# Minibinder edits against a gammaproteobacterial sulfate transporter

Target, a sulfate transporter from Gammaproteobacteria (possibly one domain of it): MSAQVTRGEQGVIALAGQLNFDSAMDVRKQLQQNLADTQGDITLDLSGVEHSNSVGLALILLVARIVSERGDQLRVVSMPAGLESIARVCELDDWLTTLAA

Starting binder: MSRFEIIEKNFEDPESVLEYAREIIRRFEGDREKRKLALFFFIAYLMLNFDNPKEEAIRRIEEVEKE

The two are predicted to dock like this:
């Protein structure tokens, strides 16, 4: 089972499914496409993520870099507890808090 | 090493990759599970954010682990 990226209203981009090395490159492609089609500040909605390993954290960083480079703000909602734990080990928990809604 | 250092670093330079991998290994000396998690994240980060193929990132990290 792969993962999906969909657009919502008001700058929402939703991520769903399984975030792992098998899905990583497809998810990146979809994120890049949806970010290119969406102007302004971005809300990354993770409520549909069923499972994630460290790939999920790397994908959040990818989105953050893209949004920041264009001068916009990124907000992340519905962070899975597993990703918060991974962020803490990787010393990204304080940074991730700056993105939380 | 600062908490945001990874996101400010440019990993297009191979030596920067090796240096950061060494720091992960040093930081988690004695905690194999956390070290594996941090290295796994670093591989994913390199692949997705710097177009460093997974196999190449693994090879570089394995070289550091032999040190």
């Amino acid at each position: 089972m792969s993962a999906q990226v969909t657009r919502g209203e008001q700058g929402v981009i939703a991520l769903a499914g399984q975030l792992n090395f098998d899905s990583a490159m497809d998810v990146r492609k979809q994120l890049q496409q949806n970010l290119a089609d969406t102007q302004g500040d971005i809300t990354l909605d993770l409520s549909g993520v069923e499972h994630s390993n460290s790939v999920g954290l790397a994908l959040i960083l990818l989105v953050a870099r893209i949004v920041s480079e264009r001068g916009d703000q990124l907000r992340v909602v519905s962070m899975p507890a597993g990703l918060e734990s991974i962020a803490r080990v990787c010393e990204l928990d304080d940074w991730l808090t700056t993105l939380a809604a | 090493m600062s908490r945001f250092e990874i996101i400010e670093k440019n990993f297009e330079d191979p030596e920067s990759v090796l240096e950061y991998a060494r720091e992960i290994i040093r930081r988690f000396e004695g905690d194999r599970e956390k070290r594996k998690l941090a290295l796994f994240f670093f591989i994913a980060y390199l692949m997705l954010n710097f177009d460093n193929p997974k196999e190449e990132a693994i090879r570089r990290i394995e070289e550091v682990e032999k040190e």

All structures and binding changes here are computed rather than measured, and reflect how a model judges each variant's interface.

## Around target Val89 and Cys90

Step 1 is Phe28His, in binder helix 2, where the phenylalanine rests against target Val89. The result is a large predicted gain, and this design becomes the incumbent. His28 keeps the contact and adds a hydrogen bond to that valine's backbone. A ring that can both pack and hydrogen-bond probably anchors the helix better, although contacts also shift elsewhere.

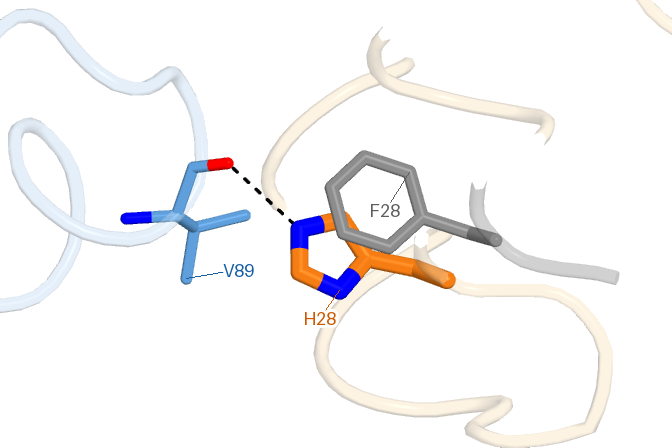
Phe28His beside target Val89, with the old side chain gray, the new one orange and target residues blue. Throughout, dashed lines are the polar contacts of just the one model drawn; the description keeps to bonds found in a majority of the models.

Step 2 combines Phe4Arg, Ile6Val and Leu37Thr. In helix 1, Phe4 touches target Ala64 and Ser68, and Ile6 touches target Leu92 and Trp95. In helix 3, Leu37 meets target Ile86 and hydrogen-bonds through its backbone to target Ser54. The set is predicted to be neutral, so the incumbent stays. Arg4 and Val6 make little contact, while Thr37 keeps both interactions and adds target Val89, perhaps offsetting those losses.

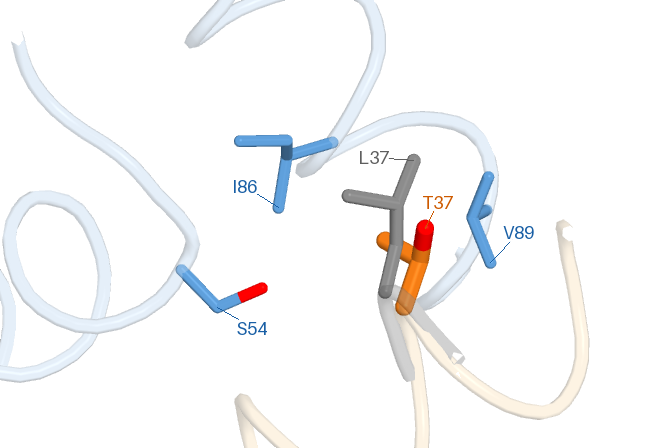
Leu37Thr with target Ser54, Ile86 and Val89.

Step 3 makes Phe11Tyr, Tyr20Phe and Ala38Ser. Loop residue Phe11 lies on target Leu92, Tyr20 hydrogen-bonds to the backbone of target Cys90 and Glu91, and Ala38 grazes target Val89 and Cys90. The variant comes out far behind in the prediction. Phe20 lacks the hydroxyl for those bonds and Tyr11 leaves the leucine, while Ser38 changes little. Either lost interaction could be responsible.

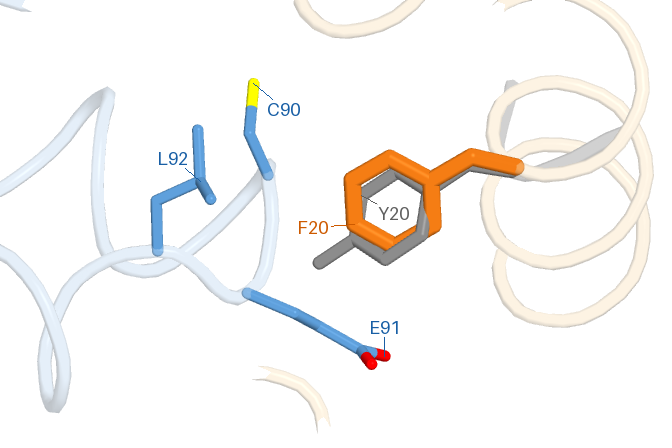
Tyr20Phe with target Cys90, Glu91 and Leu92.

## Target Arg65 and the surrounding helices

Step 4, Phe50Trp, enlarges a helix 3 residue that only brushes target Arg65. It is predicted to destabilize the complex and is dropped. Trp50 finds no lasting contact. Binder Phe11 gains contacts, but Ile6, Tyr20 and Phe41 each lose one, suggesting that the bigger ring disturbs the fit indirectly.

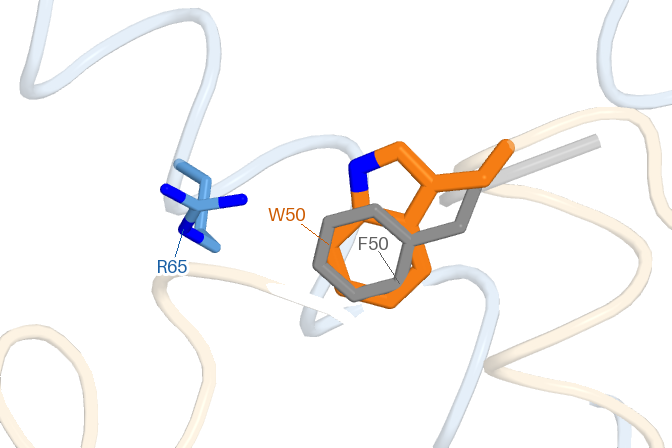
Phe50Trp near target Arg65.

Step 5 brings Ile7Leu, Ile24Val and Ala44His. Ile7 sits against target Leu61, Arg65 and Trp95, Ile24 against target Cys90 and Glu91, and Ala44 against target Phe21 and Val55. Together they give a predicted loss. Leu7 trades target Leu61 for Ala64, and the other two keep their partners. Histidine may crowd a space suited to alanine, since neighboring Ile43 loses target Phe21.

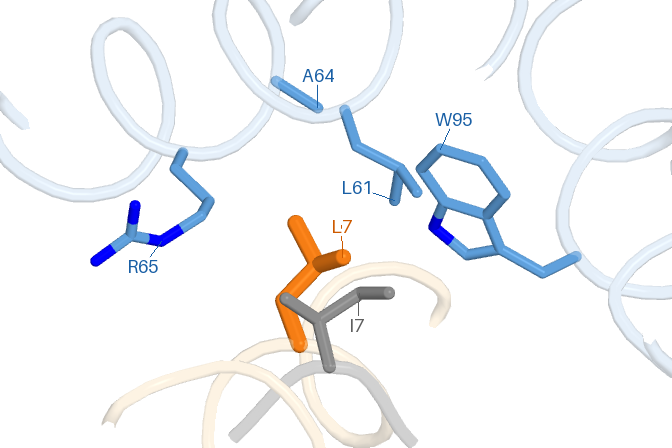
Ile7Leu with target Leu61, Ala64, Arg65 and Trp95.

Step 6 tries Phe4Asn, Phe41Val and Leu48Gln. Phe4 touches target Ala64 and Ser68. In helix 3, Phe41 spans target Leu57, Ala58, Leu61, Cys90 and Leu92, while Leu48 nestles among target Ala24, Arg28, Ala58 and Leu59, its backbone hydrogen-bonded to the arginine. The edits are expected to reduce affinity sharply. Asn4 makes only glancing contact, Val41 loses target Ala58, Leu61 and Leu92, and Gln48 loses both alanines and the bond. Poorer filling of two greasy patches is the likely cost.

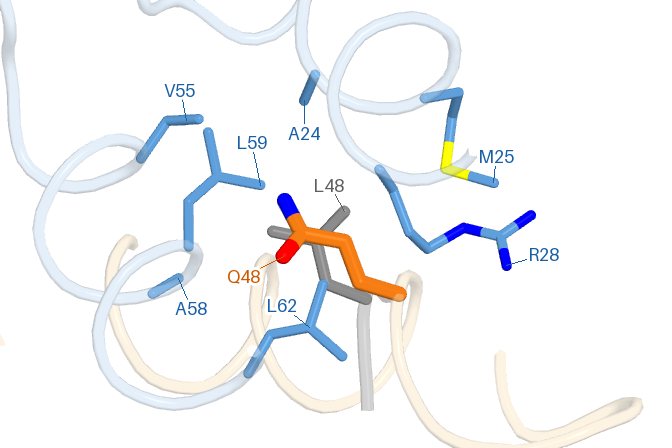
Leu48Gln with target Ala24, Met25, Arg28, Val55, Ala58, Leu59 and Leu62.

Step 7 joins Phe11Ile, Ile24Met and Arg27Asn. Phe11 contacts target Leu92, Ile24 contacts target Cys90 and Glu91, and Arg27 forms a salt bridge with that glutamate. The combination is predicted to be deleterious. Met24 keeps its partners, but Ile11 shifts to target Arg65, and the short, uncharged Asn27 cannot keep the salt bridge. Both changes plausibly contribute.

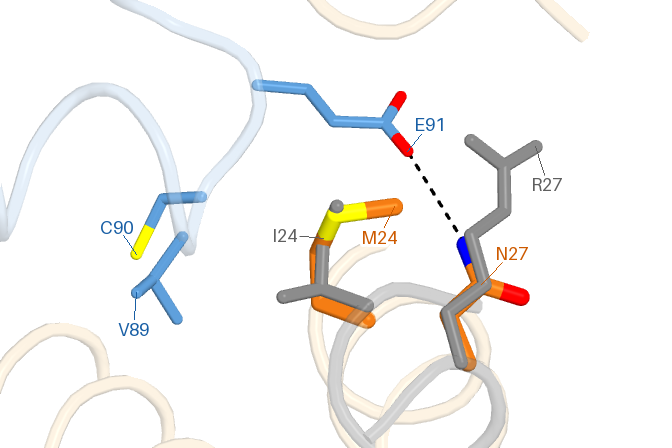
Ile24Met and Arg27Asn with target Val89, Cys90 and Glu91.

## Binder helix 3 and its neighbors

Step 8 is Leu37Trp, at the residue contacting target Ile86 and Ser54. The prediction shows little change, and the incumbent remains. Trp37 keeps the backbone bond and extends its packing to target Ser85 and Val89. As threonine was also accommodated, side-chain size seems unimportant here.

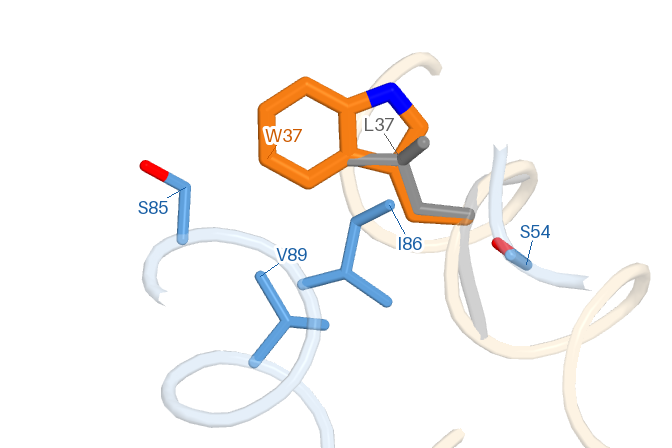
Leu37Trp with target Ser54, Ser85, Ile86 and Val89.

Step 9 introduces Glu23Arg, Ala38Val and Phe40Asp. Glu23 has no stable partner, Ala38 skims target Val89 and Cys90, and Phe40 leans on target Phe21. This design comes out ahead in the prediction and becomes the incumbent. Val38 and Asp40 keep the same partners, and Arg23 just reaches target Glu91. Replacing a negative charge with a positive one near that glutamate may help, but the contacts do not settle which edit matters.

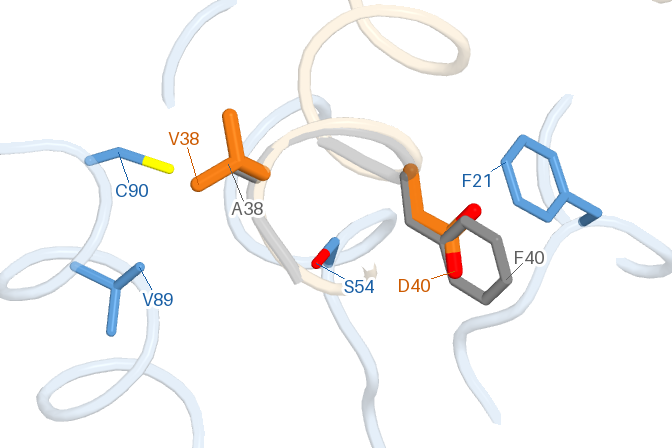
Phe40Asp and Ala38Val with target Phe21, Ser54, Val89 and Cys90.

Step 10 consists of Phe11His, Phe41Tyr and Ile43Met. Phe11 rests on target Leu92, Phe41 covers the patch around target Leu57 and Leu61, and Ile43 touches target Phe21. A large predicted loss follows. Met43 holds its contact, but His11 scarcely meets the target, and both Tyr41 and Ile7 lose target Leu61. More polar rings may be a poor match for these leucines.

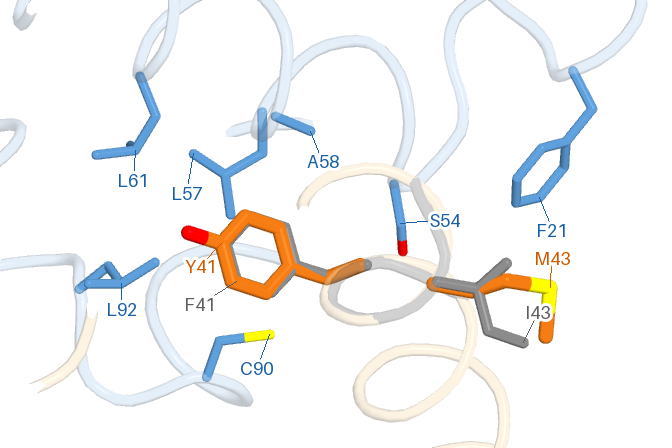
Phe41Tyr and Ile43Met with target Phe21, Ser54, Leu57, Ala58, Leu61, Cys90 and Leu92.

Step 11 applies His28Tyr, Phe41His and Leu48Met. His28 bonds to the backbone of target Val89, Phe41 reaches from target Leu57 to Leu92, and Leu48 fills the site by target Ala24 and Leu59. The set is predicted to destabilize the complex greatly. Tyr28 loses the hydrogen bond and His41 loses target Leu61 and Leu92, whereas Met48 preserves leucine's contacts. The first two are the likelier causes, though neither is isolated.

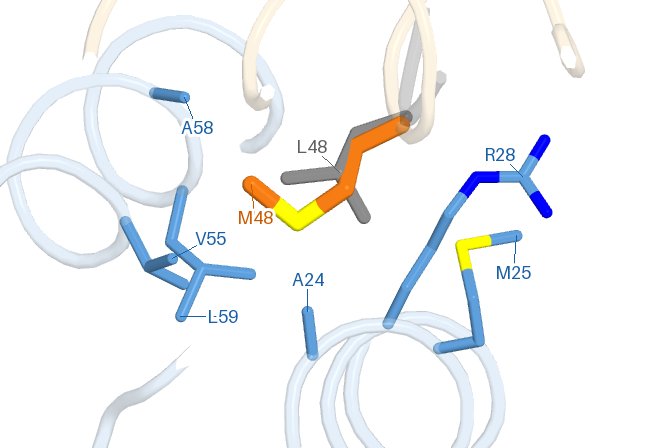
Leu48Met with target Ala24, Met25, Arg28, Val55, Ala58 and Leu59.

Step 12, Lys54Arg, alters a helix 4 residue lying against target Phe21. It is predicted to be neutral and is not carried forward. Arg54 keeps the contact, presumably because either long, positive side chain can lie along the ring. A new salt bridge between binder Glu12 and target Arg65 brings no evident benefit.

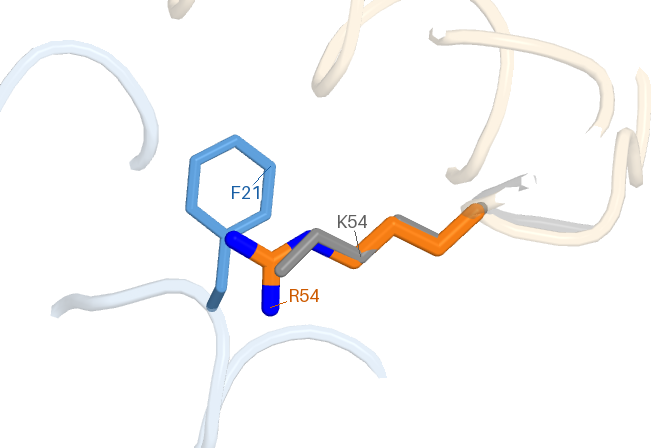
Lys54Arg beside target Phe21.

Step 13 groups Ser16Lys, Tyr20Lys and Asp40Tyr. Ser16 has no consistent contact, Tyr20 bonds to the backbone of target Cys90 and Glu91, and Asp40 touches target Phe21. The variant falls behind in the prediction. Lys16 stays unengaged, Tyr40 keeps its partner, and Lys20 merely grazes the glutamate. As in step 3, losing the tyrosine's hydrogen bonds is a plausible cause.

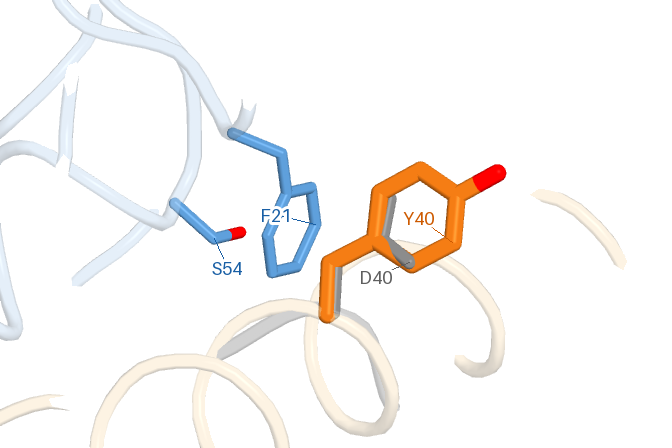
Asp40Tyr with target Phe21 and Ser54.

## The pocket by target Ala24 and Leu59

Step 14 makes Ile6Asn, Leu48Phe and Lys54Asp. Ile6 contacts target Leu92 and Trp95, Leu48 occupies this pocket, and Lys54 lies on target Phe21. The edits are expected to reduce affinity substantially. Asn6 and Asp54 disengage, while Phe48 adds target Met25 and Val55. The lost packing may outweigh this, or the ring may itself fit poorly.

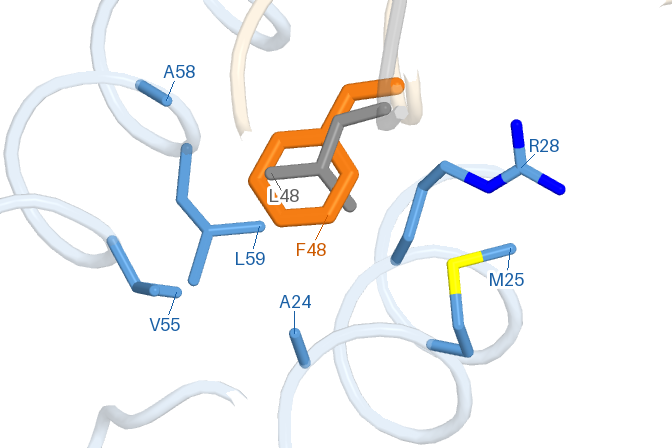
Leu48Phe with target Ala24, Met25, Arg28, Val55, Ala58 and Leu59.

Step 15 combines Val38Ile, Ala44Glu and Leu48Tyr. Val38 brushes target Val89 and Cys90, Ala44 sits against target Phe21 and Val55, and Leu48 is in the pocket. The predicted loss is large. Ile38 settles on target Val89, Glu44 hydrogen-bonds to target Ser54 and the Val55 backbone, and Tyr48 reaches target Met25 and Val55. However, binder positions 40, 43 and 44 all lose target Phe21, suggesting that the added bulk displaces helix 3.

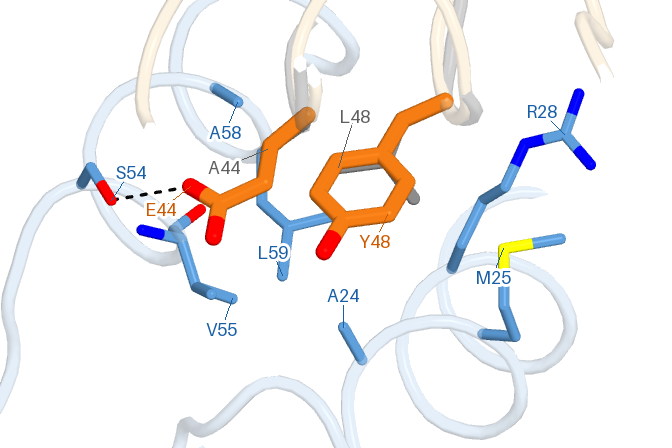
Leu48Tyr and Ala44Glu with target Ala24, Met25, Arg28, Ser54, Val55, Ala58 and Leu59.

Step 16 tests Leu48Tyr alone, replacing the leucine held among target Ala24, Arg28, Ala58 and Leu59. It is predicted to be strongly deleterious. Tyr48 keeps those partners and adds target Met25 and Val55, while binder Met47 loses the methionine. Touching more residues does not ensure a better fit, and the pocket probably suits leucine's shape better than a bulky, hydroxyl-bearing ring.

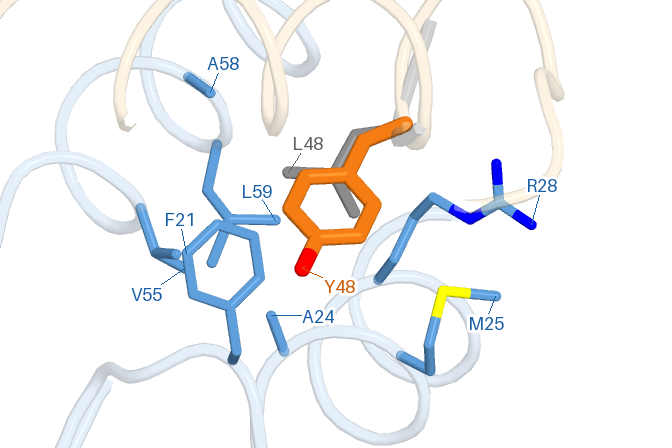
Leu48Tyr with target Phe21, Ala24, Met25, Arg28, Val55, Ala58 and Leu59.

## The whole interface

The best design is the incumbent from step 9, carrying Glu23Arg, Phe28His, Ala38Val and Phe40Asp. It shows a large predicted gain over the start, with a confidently modelled interface.

Final binder: MSRFEIIEKNFEDPESVLEYARRIIRRHEGDREKRKLVLDFFIAYLMLNFDNPKEEAIRRIEEVEKE

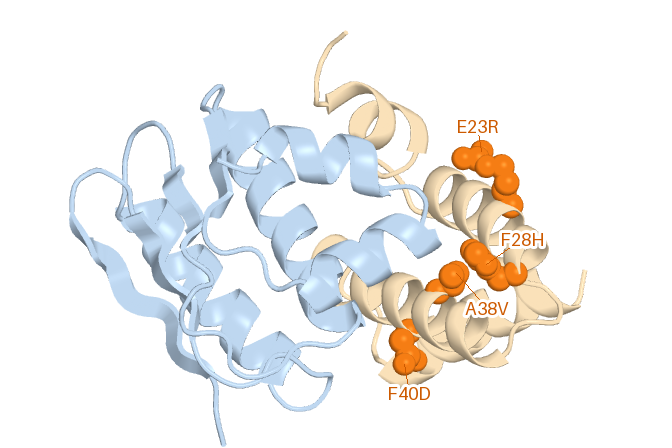
The final complex, with the target pale blue, the binder pale orange and side chains that differ from the start as orange spheres.

The predictions favor a nonpolar core on binder helix 3: Phe41 across the target's Leu57, Leu61 and Leu92, Leu48 in the pocket by target Ala24 and Leu59, and a small Ala44 against target Phe21 and Val55. Binder Ile7 and Phe11 extend this packing. Beside the core, they favor polar groups directed at the target's Val89 to Glu91 stretch, with His28 and Tyr20 bonding to its backbone and Arg27 pairing with the glutamate. Binder position 37 tolerates varied side chains, and position 54 accepts lysine or arginine.

The predictions argue against tyrosine at binder position 48 and tryptophan at 50, each tested alone. On the weaker evidence of combined edits, they also disfavor smaller or more polar residues at 41, bulk at 44, replacing Phe11, and giving up the polar contacts of Tyr20, Arg27 or His28.